Researcher: The target is a ProQ/FinO domain-containing protein from Enterobacterales.

Target sequence: MTIQTLTLKRKNPPATNTPKRIQVKTLQETPQQPKKKNKADVHAKKKQHRIDRIAQHWTLFSEPEAKPLMIGIKEALIEDAKDRELDIPESHIKQGLRSYISRKAYLKALTLGGNRFDMNGQPSGEVTPEQQSIAEQKLIEWLKK

Starting binder: SRERNLREALGIESEKEAVDFVDEIFLDYSEEEFEDYIRSFRAMGLHRTARIAQLHLKFWMQL

Modelled complex:
């Protein structure tokens, strides 16, 4: 059973939107170039949209500079949403947090070290030297070609 | 789409490409699915991609 994990989901239609099939009868055309740029733009919009959803309830996430988040913030946000009966599902909280910490700005914030911050933007814990070093190493590689 | 993602992973040649790819998978899939991707990357010999994905998971699990 080597690749039994194939999914059966058929989420997208085939990429057959060539201009009118006038010339190219076989289908598939080359995917558009440059795909890396277009994919990166869609990805960035998706990340920002997910962050914006949590920023509606916790203004920390709307601040221009990313901040290292406290350990336990995932549960703290979920509990706060429940306690205040906020109209945001747990899945959106997790997606927003994943999007927030996946940005270069967040990785940069980790490399600077210092405090971690709670859901109210107050200091709560610190970035360890080990975490700071790992983040610096990753950021250097991300910024290279 | 999992098969498509695994095929795309085989084409990764740089640290930056691996970071970008892992980031996309991390955002689109559940924690359990992401862990399964890590196992698949290791089984396929994609050690750079697996290492980066493990770091993403580590940062996430700390929160």
């Amino acid at each position: 059973m080597t690749i039994q994990t194939l999914t059966l989901k058929r989420k997208n239609p085939p990429a057959t939107n060539t201009p009118k099939r006038i010339q190219v009868k076989t289908l598939q055309e080359t995917p558009q170039q440059p795909k890396k740029k277009n994919k990166a733009d869609v990805h960035a919009k998706k990340k920002q949209h997910r962050i914006d959803r949590i920023a509606q309830h916790w203004t920390l996430f709307s601040e221009p500079e990313a901040k290292p988040l406290m350990i336990g913030i995932k549960e703290a946000l979920i509990e706060d949403a429940k306690d205040r009966e906020l109209d945001i599902p747990e899945s959106h909280i997790k997606q927003g947090l994943r999007s927030y910490i996946s940005r270069k700005a967040y990785l940069k914030a980790l490399t600077l070290g210092g405090n971690r911050f709670d859901m109210n933007g107050q200091p709560s814990g610190e970035v360890t030297p080990e975490q700071q070093s790992i983040a610096e190493q990753k950021l250097i590689e991300w910024l290279k070609k | 789409s999992r098969e498509r993602n695994l095929r795309e992973a085989l084409g990764i040649e740089s640290e930056k490409e691996a970071v970008d790819f892992v980031d996309e998978i991390f955002l689109d899939y559940s924690e359990e699915e992401f862990e399964d991707y890590i196992r698949s990357f290791r089984a396929m010999g994609l050690h750079r991609t697996a290492r980066i994905a493990q770091l993403h998971l580590k940062f996430w699990m700390q929160l």

Modeller: Every structure and every verdict on binding here is computed, not measured.

Researcher: The first round is F59I, in the binder's fourth helix. What happens?

Modeller: Predicted affinity rises. Phe59 lies against the target's Leu107 and Ile134, while isoleucine keeps only Ile134. The binder shifts, and its Asp23 gains a salt bridge to target Lys138. A smaller hydrophobic side chain may let the helix settle better against this nonpolar patch. The variant becomes the parent, the design that further mutations build on.

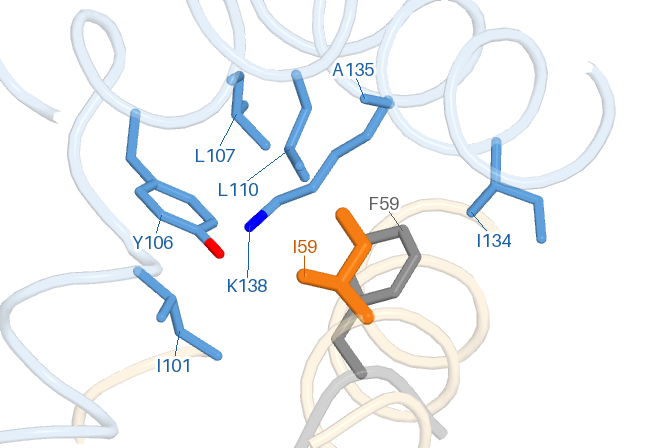
F59I near Leu107 and Ile134, with the old side chain gray, the new one orange and target residues blue. These views use one predicted model apiece and draw its polar contacts as dashes; the text goes by what most predictions agree on, which may be fewer bonds.

Researcher: What about D20S, in helix 2?

Modeller: It is predicted to be harmless, with no gain. Asp20 only grazes target Trp142, and serine finds no lasting partner, so there seems little to lose. The pose moves, but the parent stays.

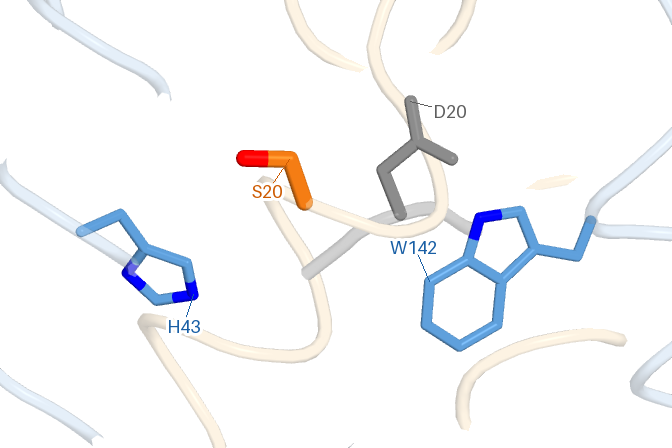
D20S beside target His43 and Trp142.

Researcher: And I59Y, back in helix 4?

Modeller: Predicted affinity falls steeply. Tyrosine trades target Ile134 for Leu107 and Leu110, and hydrogen bonds to the backbone of Ala135. The binder moves, and its Asp23 loses the bridge to target Lys138. Since phenylalanine also trails isoleucine, an aromatic ring is probably too bulky here. Ile59 stays.

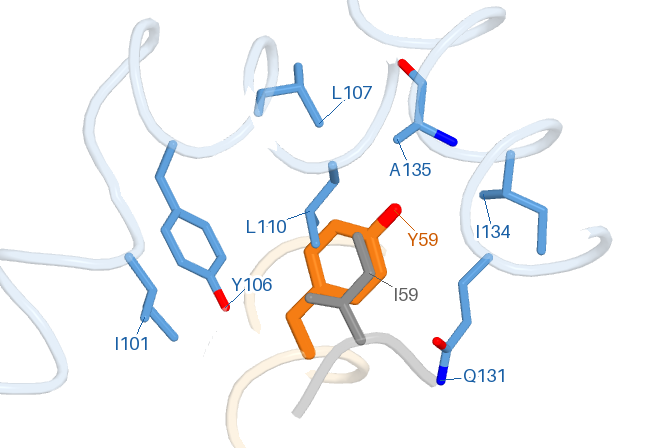
I59Y among target Leu107, Leu110, Ile134 and Ala135.

Researcher: How do F26M in helix 2 and Y29Q in the following loop fare together?

Modeller: The pair is predicted to be helpful. Both positions keep their backbone hydrogen bonds to target Arg98, and methionine also rests against that residue, perhaps because a flexible chain fits along it more easily. In the shifted pose, binder Arg48 pairs with target Glu141, and binder Leu55 meets target Ile134. Neither mutation can take the credit alone, and both carry forward.

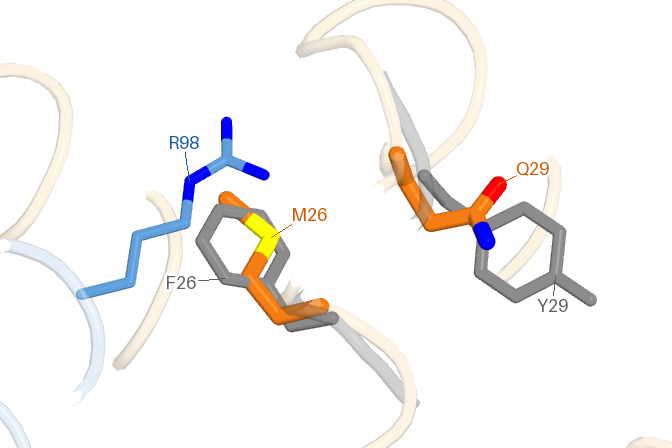
F26M and Y29Q around target Arg98.

Researcher: What does D20I do in helix 2?

Modeller: Predicted affinity holds steady. In this parent Asp20 leans on target His43, and isoleucine reaches Ala40 as well, but binder Glu24 loses its salt bridge to target Arg50. The changes may offset each other. The parent is kept.

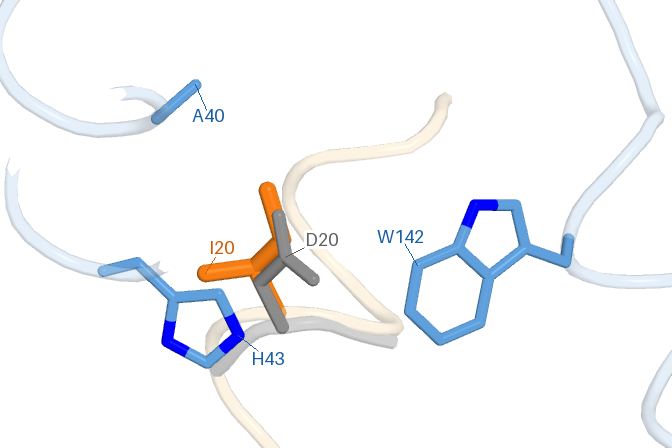
D20I with target Ala40, His43 and Trp142.

Researcher: Suppose E24Q in helix 2 comes with E31D in helix 3.

Modeller: That is predicted to be harmful. Gln24 still touches target His43, but lacks glutamate's hydrogen bond to it and the salt bridge to Arg50. Asp31 forms a bridge to target Arg98, which Glu31 hardly reaches, while binder Leu27 loses its backbone hydrogen bond to that arginine. Either mutation could be responsible, and both are dropped.

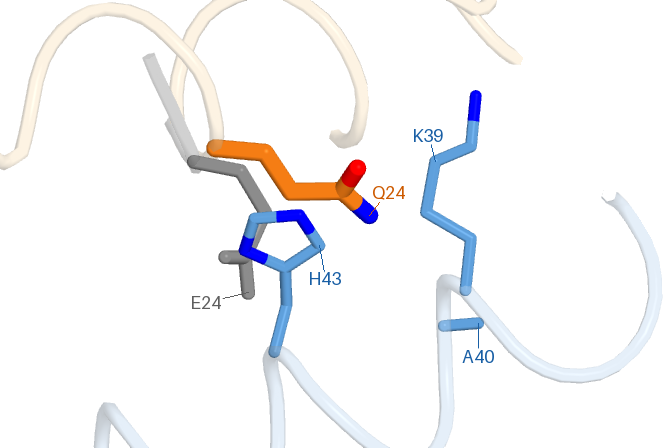
E24Q near target Lys39, Ala40 and His43, with the old binder laid onto the new pose.

Researcher: And E24Q with L63F, at the binder's tail?

Modeller: Predicted affinity falls, so the parent stands. Gln24 gives up the same polar contacts. Phe63 keeps leucine's hydrophobic partners, target Leu69, Ile73 and Ile101, but loses the main-chain hydrogen bond to Gly72, and the pose shifts. The ring may displace the tail, though its effect cannot be separated from that of E24Q.

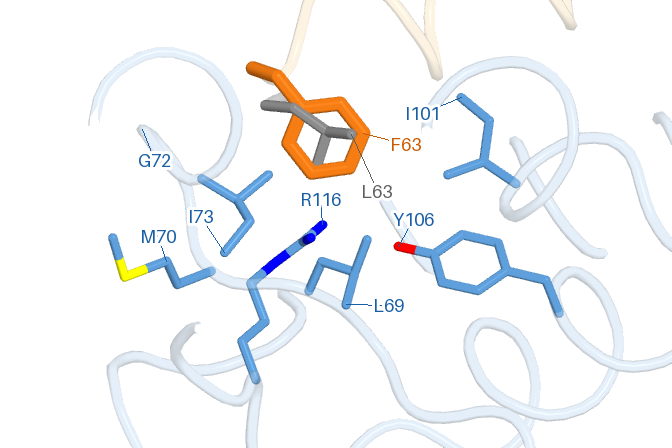
L63F among target Leu69, Gly72, Ile73 and Ile101.

Researcher: What if E24A is paired with L55Y, in helix 4?

Modeller: Together they are predicted to be harmless, and the parent is unchanged. Tyrosine covers the same target residues as leucine: Ile134, Gln137 and Lys138. Alanine merely brushes target His43 and cannot bridge to Arg50. Unless tyrosine compensates, binder Glu24's polar contacts look dispensable, so their loss alone is a poor explanation for the two E24Q rounds.

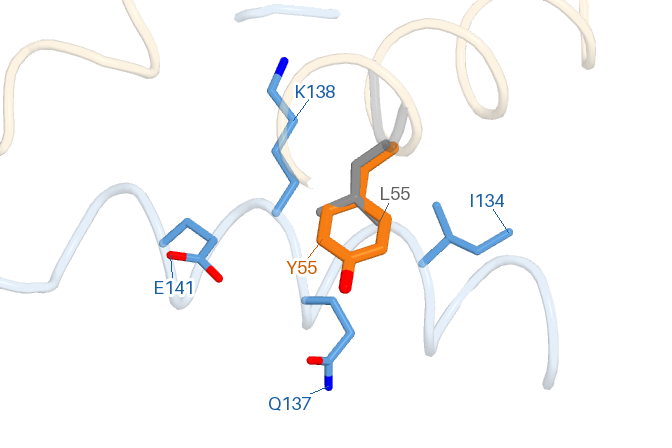
L55Y beside target Ile134, Gln137, Lys138 and Glu141.

Researcher: How about D23N in helix 2 with R51N in helix 4?

Modeller: This round lowers predicted affinity. Asp23 has salt bridges to target Lys47 and Lys138, whereas asparagine hydrogen bonds to Lys138 and touches Trp142. Arg51 bridges to target Glu141, and its replacement has no stable contact. Removing charge pairs from both helices at once may be the cost, but the shares are unknown. Neither is kept.

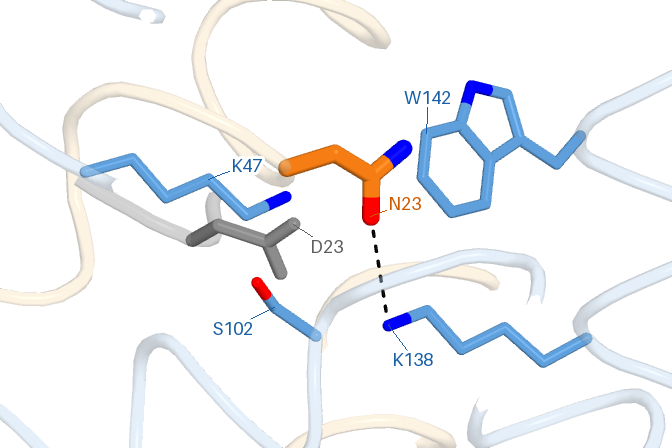
D23N with target Lys47, Ser102, Lys138 and Trp142.

Researcher: What comes of I52R, in helix 4?

Modeller: It is predicted to be harmful. Isoleucine sits against target Glu141, but arginine lies against Trp142 and makes no salt bridge with the glutamate. Binder Leu55 also loses target Ile134. A long, charged side chain plausibly disturbs the local fit, and Ile52 remains.

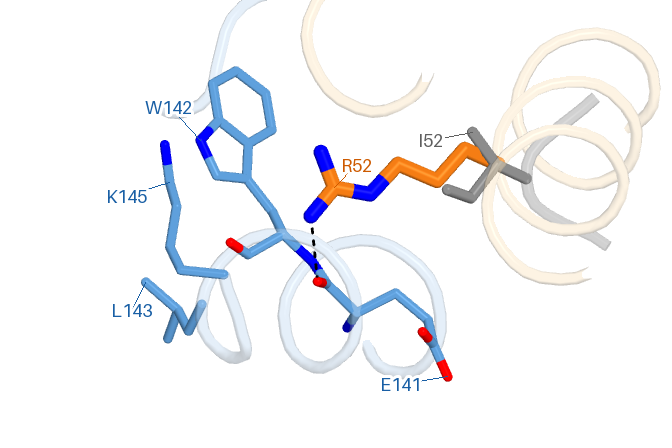
I52R near target Glu141 and Trp142.

Researcher: And E15S, in helix 2?

Modeller: Predicted affinity rises, and Ser15 joins the parent. Neither side chain holds a consistent contact with the target in this comparison, so contacts do not explain the gain. In the starting design Glu15 is near target Glu141, which makes relief of charge repulsion one possibility.

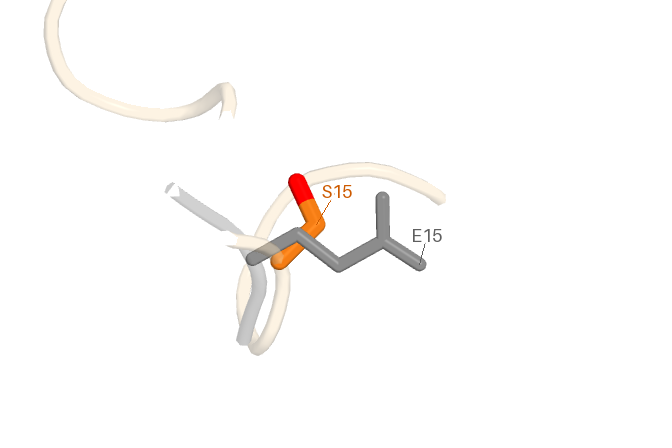
E15S, with no target residue close enough to be drawn.

Researcher: What does E24D do, further along that helix?

Modeller: Predicted affinity is about the same. The shorter acid keeps the hydrogen bond to target His43, but no longer nestles against it or reaches Arg50. This again suggests that the bridge matters little. The parent retains Glu24.

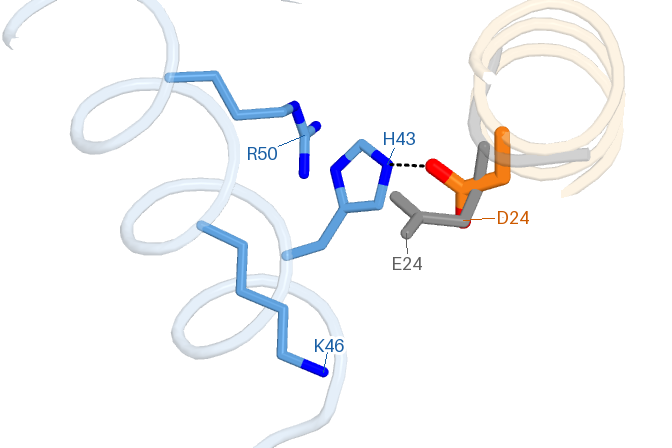
E24D beside target His43, Lys46 and Arg50.

Researcher: Take D23H with I59K, one on each contacting helix.

Modeller: The combination is predicted to be very harmful and is discarded. The binder cannot be placed reliably, so its new contacts are unknown. In the parent, Asp23 bridges to target Lys138, and Ile59 fits among target Ile101, Ile134 and Lys138. Lysine would bring a positive charge into that largely nonpolar site just as histidine removes the bridge, and either could contribute.

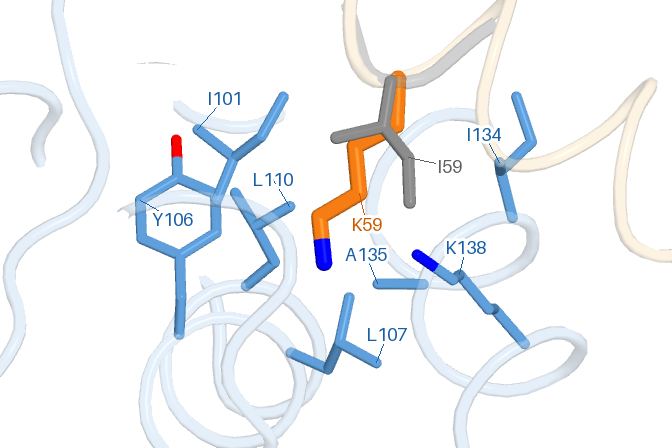
I59K near target Ile101, Ile134 and Lys138, with the variant laid onto the earlier design's pose.

Researcher: What about K16E and D20I, both in helix 2?

Modeller: They are predicted to be helpful, and both enter the parent. Lys16 lies against target Lys145, while glutamate hydrogen bonds to Trp142 and may better suit that lysine-rich end of the target. Ile20 adds target Ala40 to its His43 contact, and binder Asp23 gains a hydrogen bond to the same histidine. D20I alone is neutral on an earlier parent, which points to K16E or to the combination.

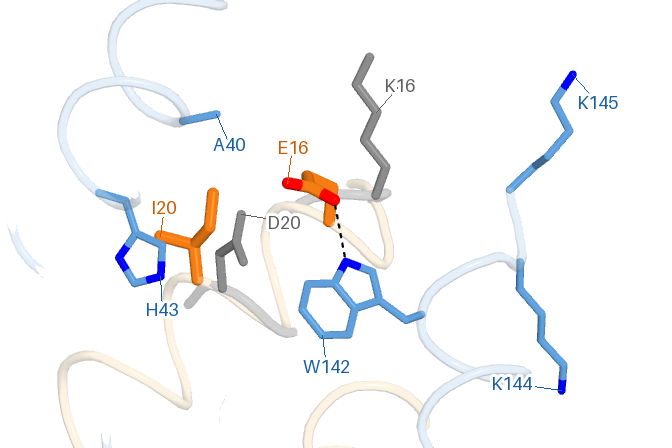
K16E and D20I with target Ala40, His43, Trp142 and Lys145.

Researcher: How does I20Y fare alongside R51D?

Modeller: Predicted affinity hardly moves. Tyrosine keeps target Ala40 and His43 and extends to Lys39. Asp51 loses arginine's hydrogen bond to target Gln137 and faces Glu141 with a like charge in place of a salt bridge. Gains along helix 2, including a bridge from binder Glu17 to target Lys39, may balance that. The parent stays.

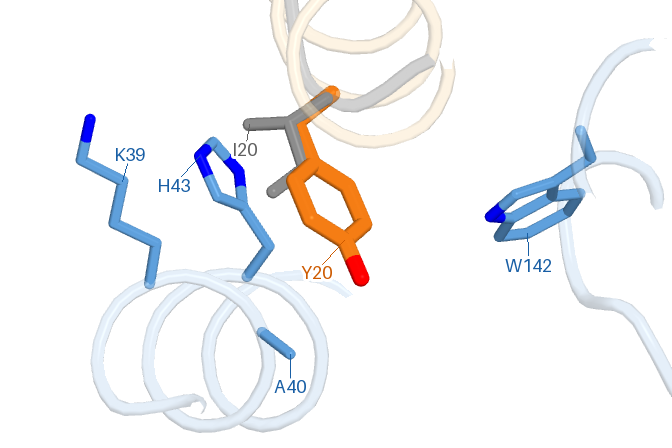
I20Y near target Lys39, Ala40 and His43.

Researcher: And M26F in helix 2 with L63V at the tail?

Modeller: These are predicted to be harmless, though neither is adopted. Phe26 makes the same contacts with target Arg98 as methionine, so methionine is apparently not essential. Valine loses target Leu69, touches Leu97 and Ile101, and extends the main-chain hydrogen bonding from Gly72 to Ile73 and Lys74. Backbone pairing may make up for the smaller side chain.

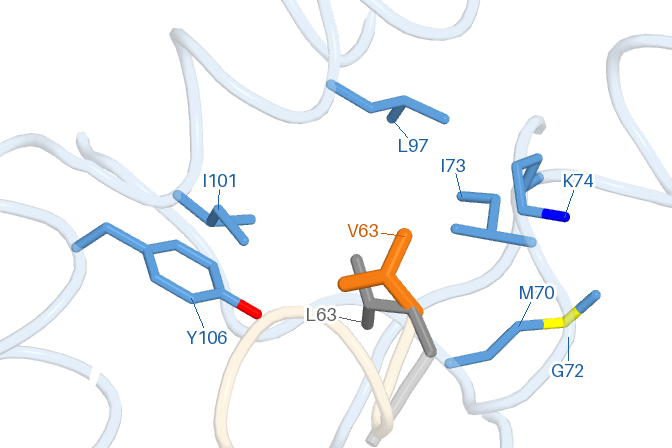
L63V beside target Gly72, Ile73, Lys74, Leu97 and Ile101.

Researcher: What happens with M26E plus W60E, in helix 4?

Modeller: Predicted affinity stays level, and the parent is retained. Trp60 spreads across target Lys74, Lys94, Leu97, Arg98 and Ile101. Glu60 covers less but forms salt bridges with Lys74 and Arg98, and binder Glu26 adds its own to that arginine. On this basic surface, charge pairing seems able to replace broad aromatic contact.

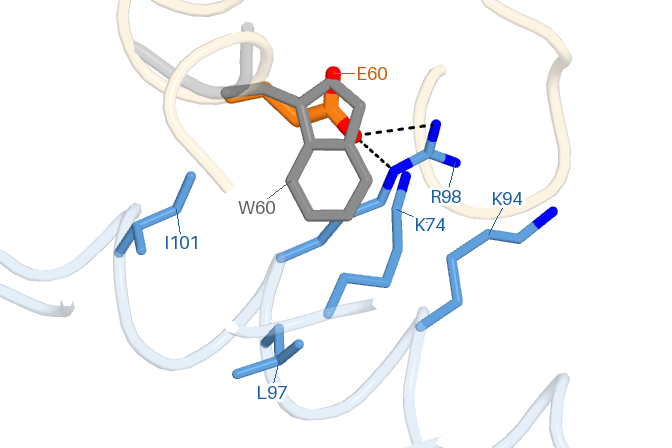
W60E among target Lys74, Lys94, Leu97, Arg98 and Ile101.

Researcher: What of D23A in helix 2 and R48M in helix 4?

Modeller: The pair is predicted to be harmless and is not carried forward. Alanine gives up the hydrogen bond to target His43 and the bridge to Lys47, while position 48 has no regular partner before or after. Binder Ser15 gains a hydrogen bond to the backbone of target Trp142, which may compensate.

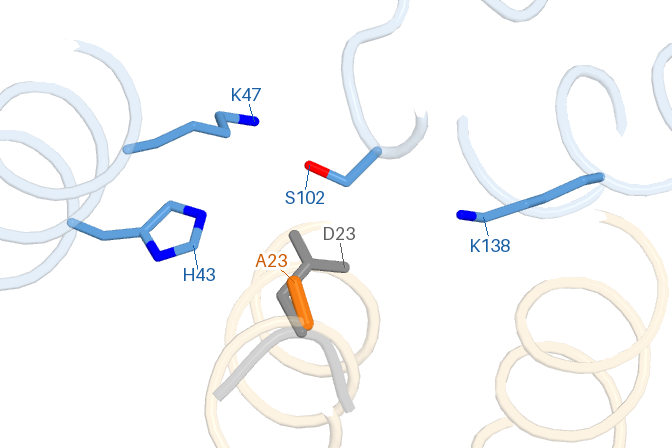
D23A near target His43, Lys47, Ser102 and Lys138.

Researcher: And D23L by itself?

Modeller: There is no real change in predicted affinity, so Asp23 stays. Leucine replaces the polar bonds with close contact against target His43, Lys47, Arg98, Ser99 and Ser102. Together with alanine, it suggests that this position needs no charge, at least in this parent.

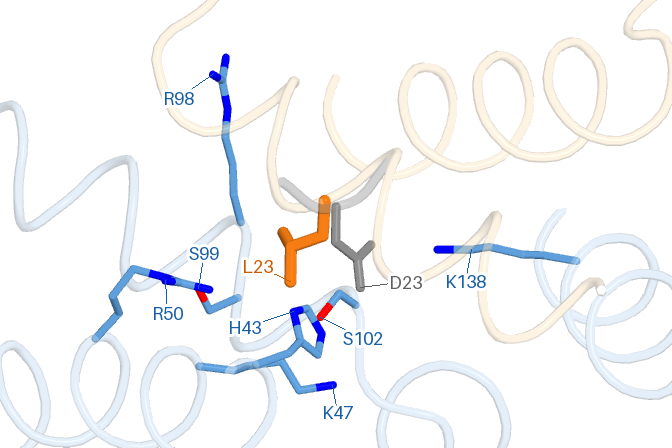
D23L among target His43, Lys47, Arg98, Ser99 and Ser102.

Researcher: Which design is best overall?

Modeller: The one carrying E15S, K16E, D20I, F26M, Y29Q and F59I. Its predicted affinity is far above that of the start, and its interface is modelled with confidence.

Final binder: SRERNLREALGIESSEEAVIFVDEIMLDQSEEEFEDYIRSFRAMGLHRTARIAQLHLKIWMQL

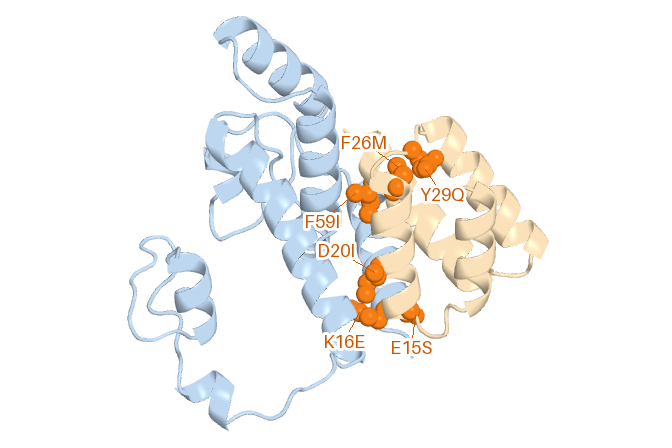
The whole final complex, with the target pale blue, the binder pale orange and side chains that differ from the start as orange spheres.

Researcher: So what does this target want from a binder?

Modeller: On helix 4 and the tail, the predictions favor compact hydrophobic side chains: isoleucine at 59 against target Ile101 and Ile134, and leucine or valine at 63, with its backbone bonded to the target's Gly72 loop. Position 55 takes leucine or tyrosine. Position 60 can cover the surface around target Lys74 and Arg98 with tryptophan, or pair with those charges using glutamate when 26 is also glutamate.

On helix 2 and its loop, they favor backbone hydrogen bonds from 26, 27 and 29 to target Arg98, with serine at 15 and glutamate at 16 near target Trp142. Binder positions 20, 23 and 24 surround target His43 and accept several kinds of side chain.

They argue against aromatic rings at 59, especially tyrosine, and against arginine at 52. Lys59, Phe63, Gln24, Asp31, Asn51, and Asn or His at 23 in the binder also deserve caution, though each appears only in a pair predicted to be harmful.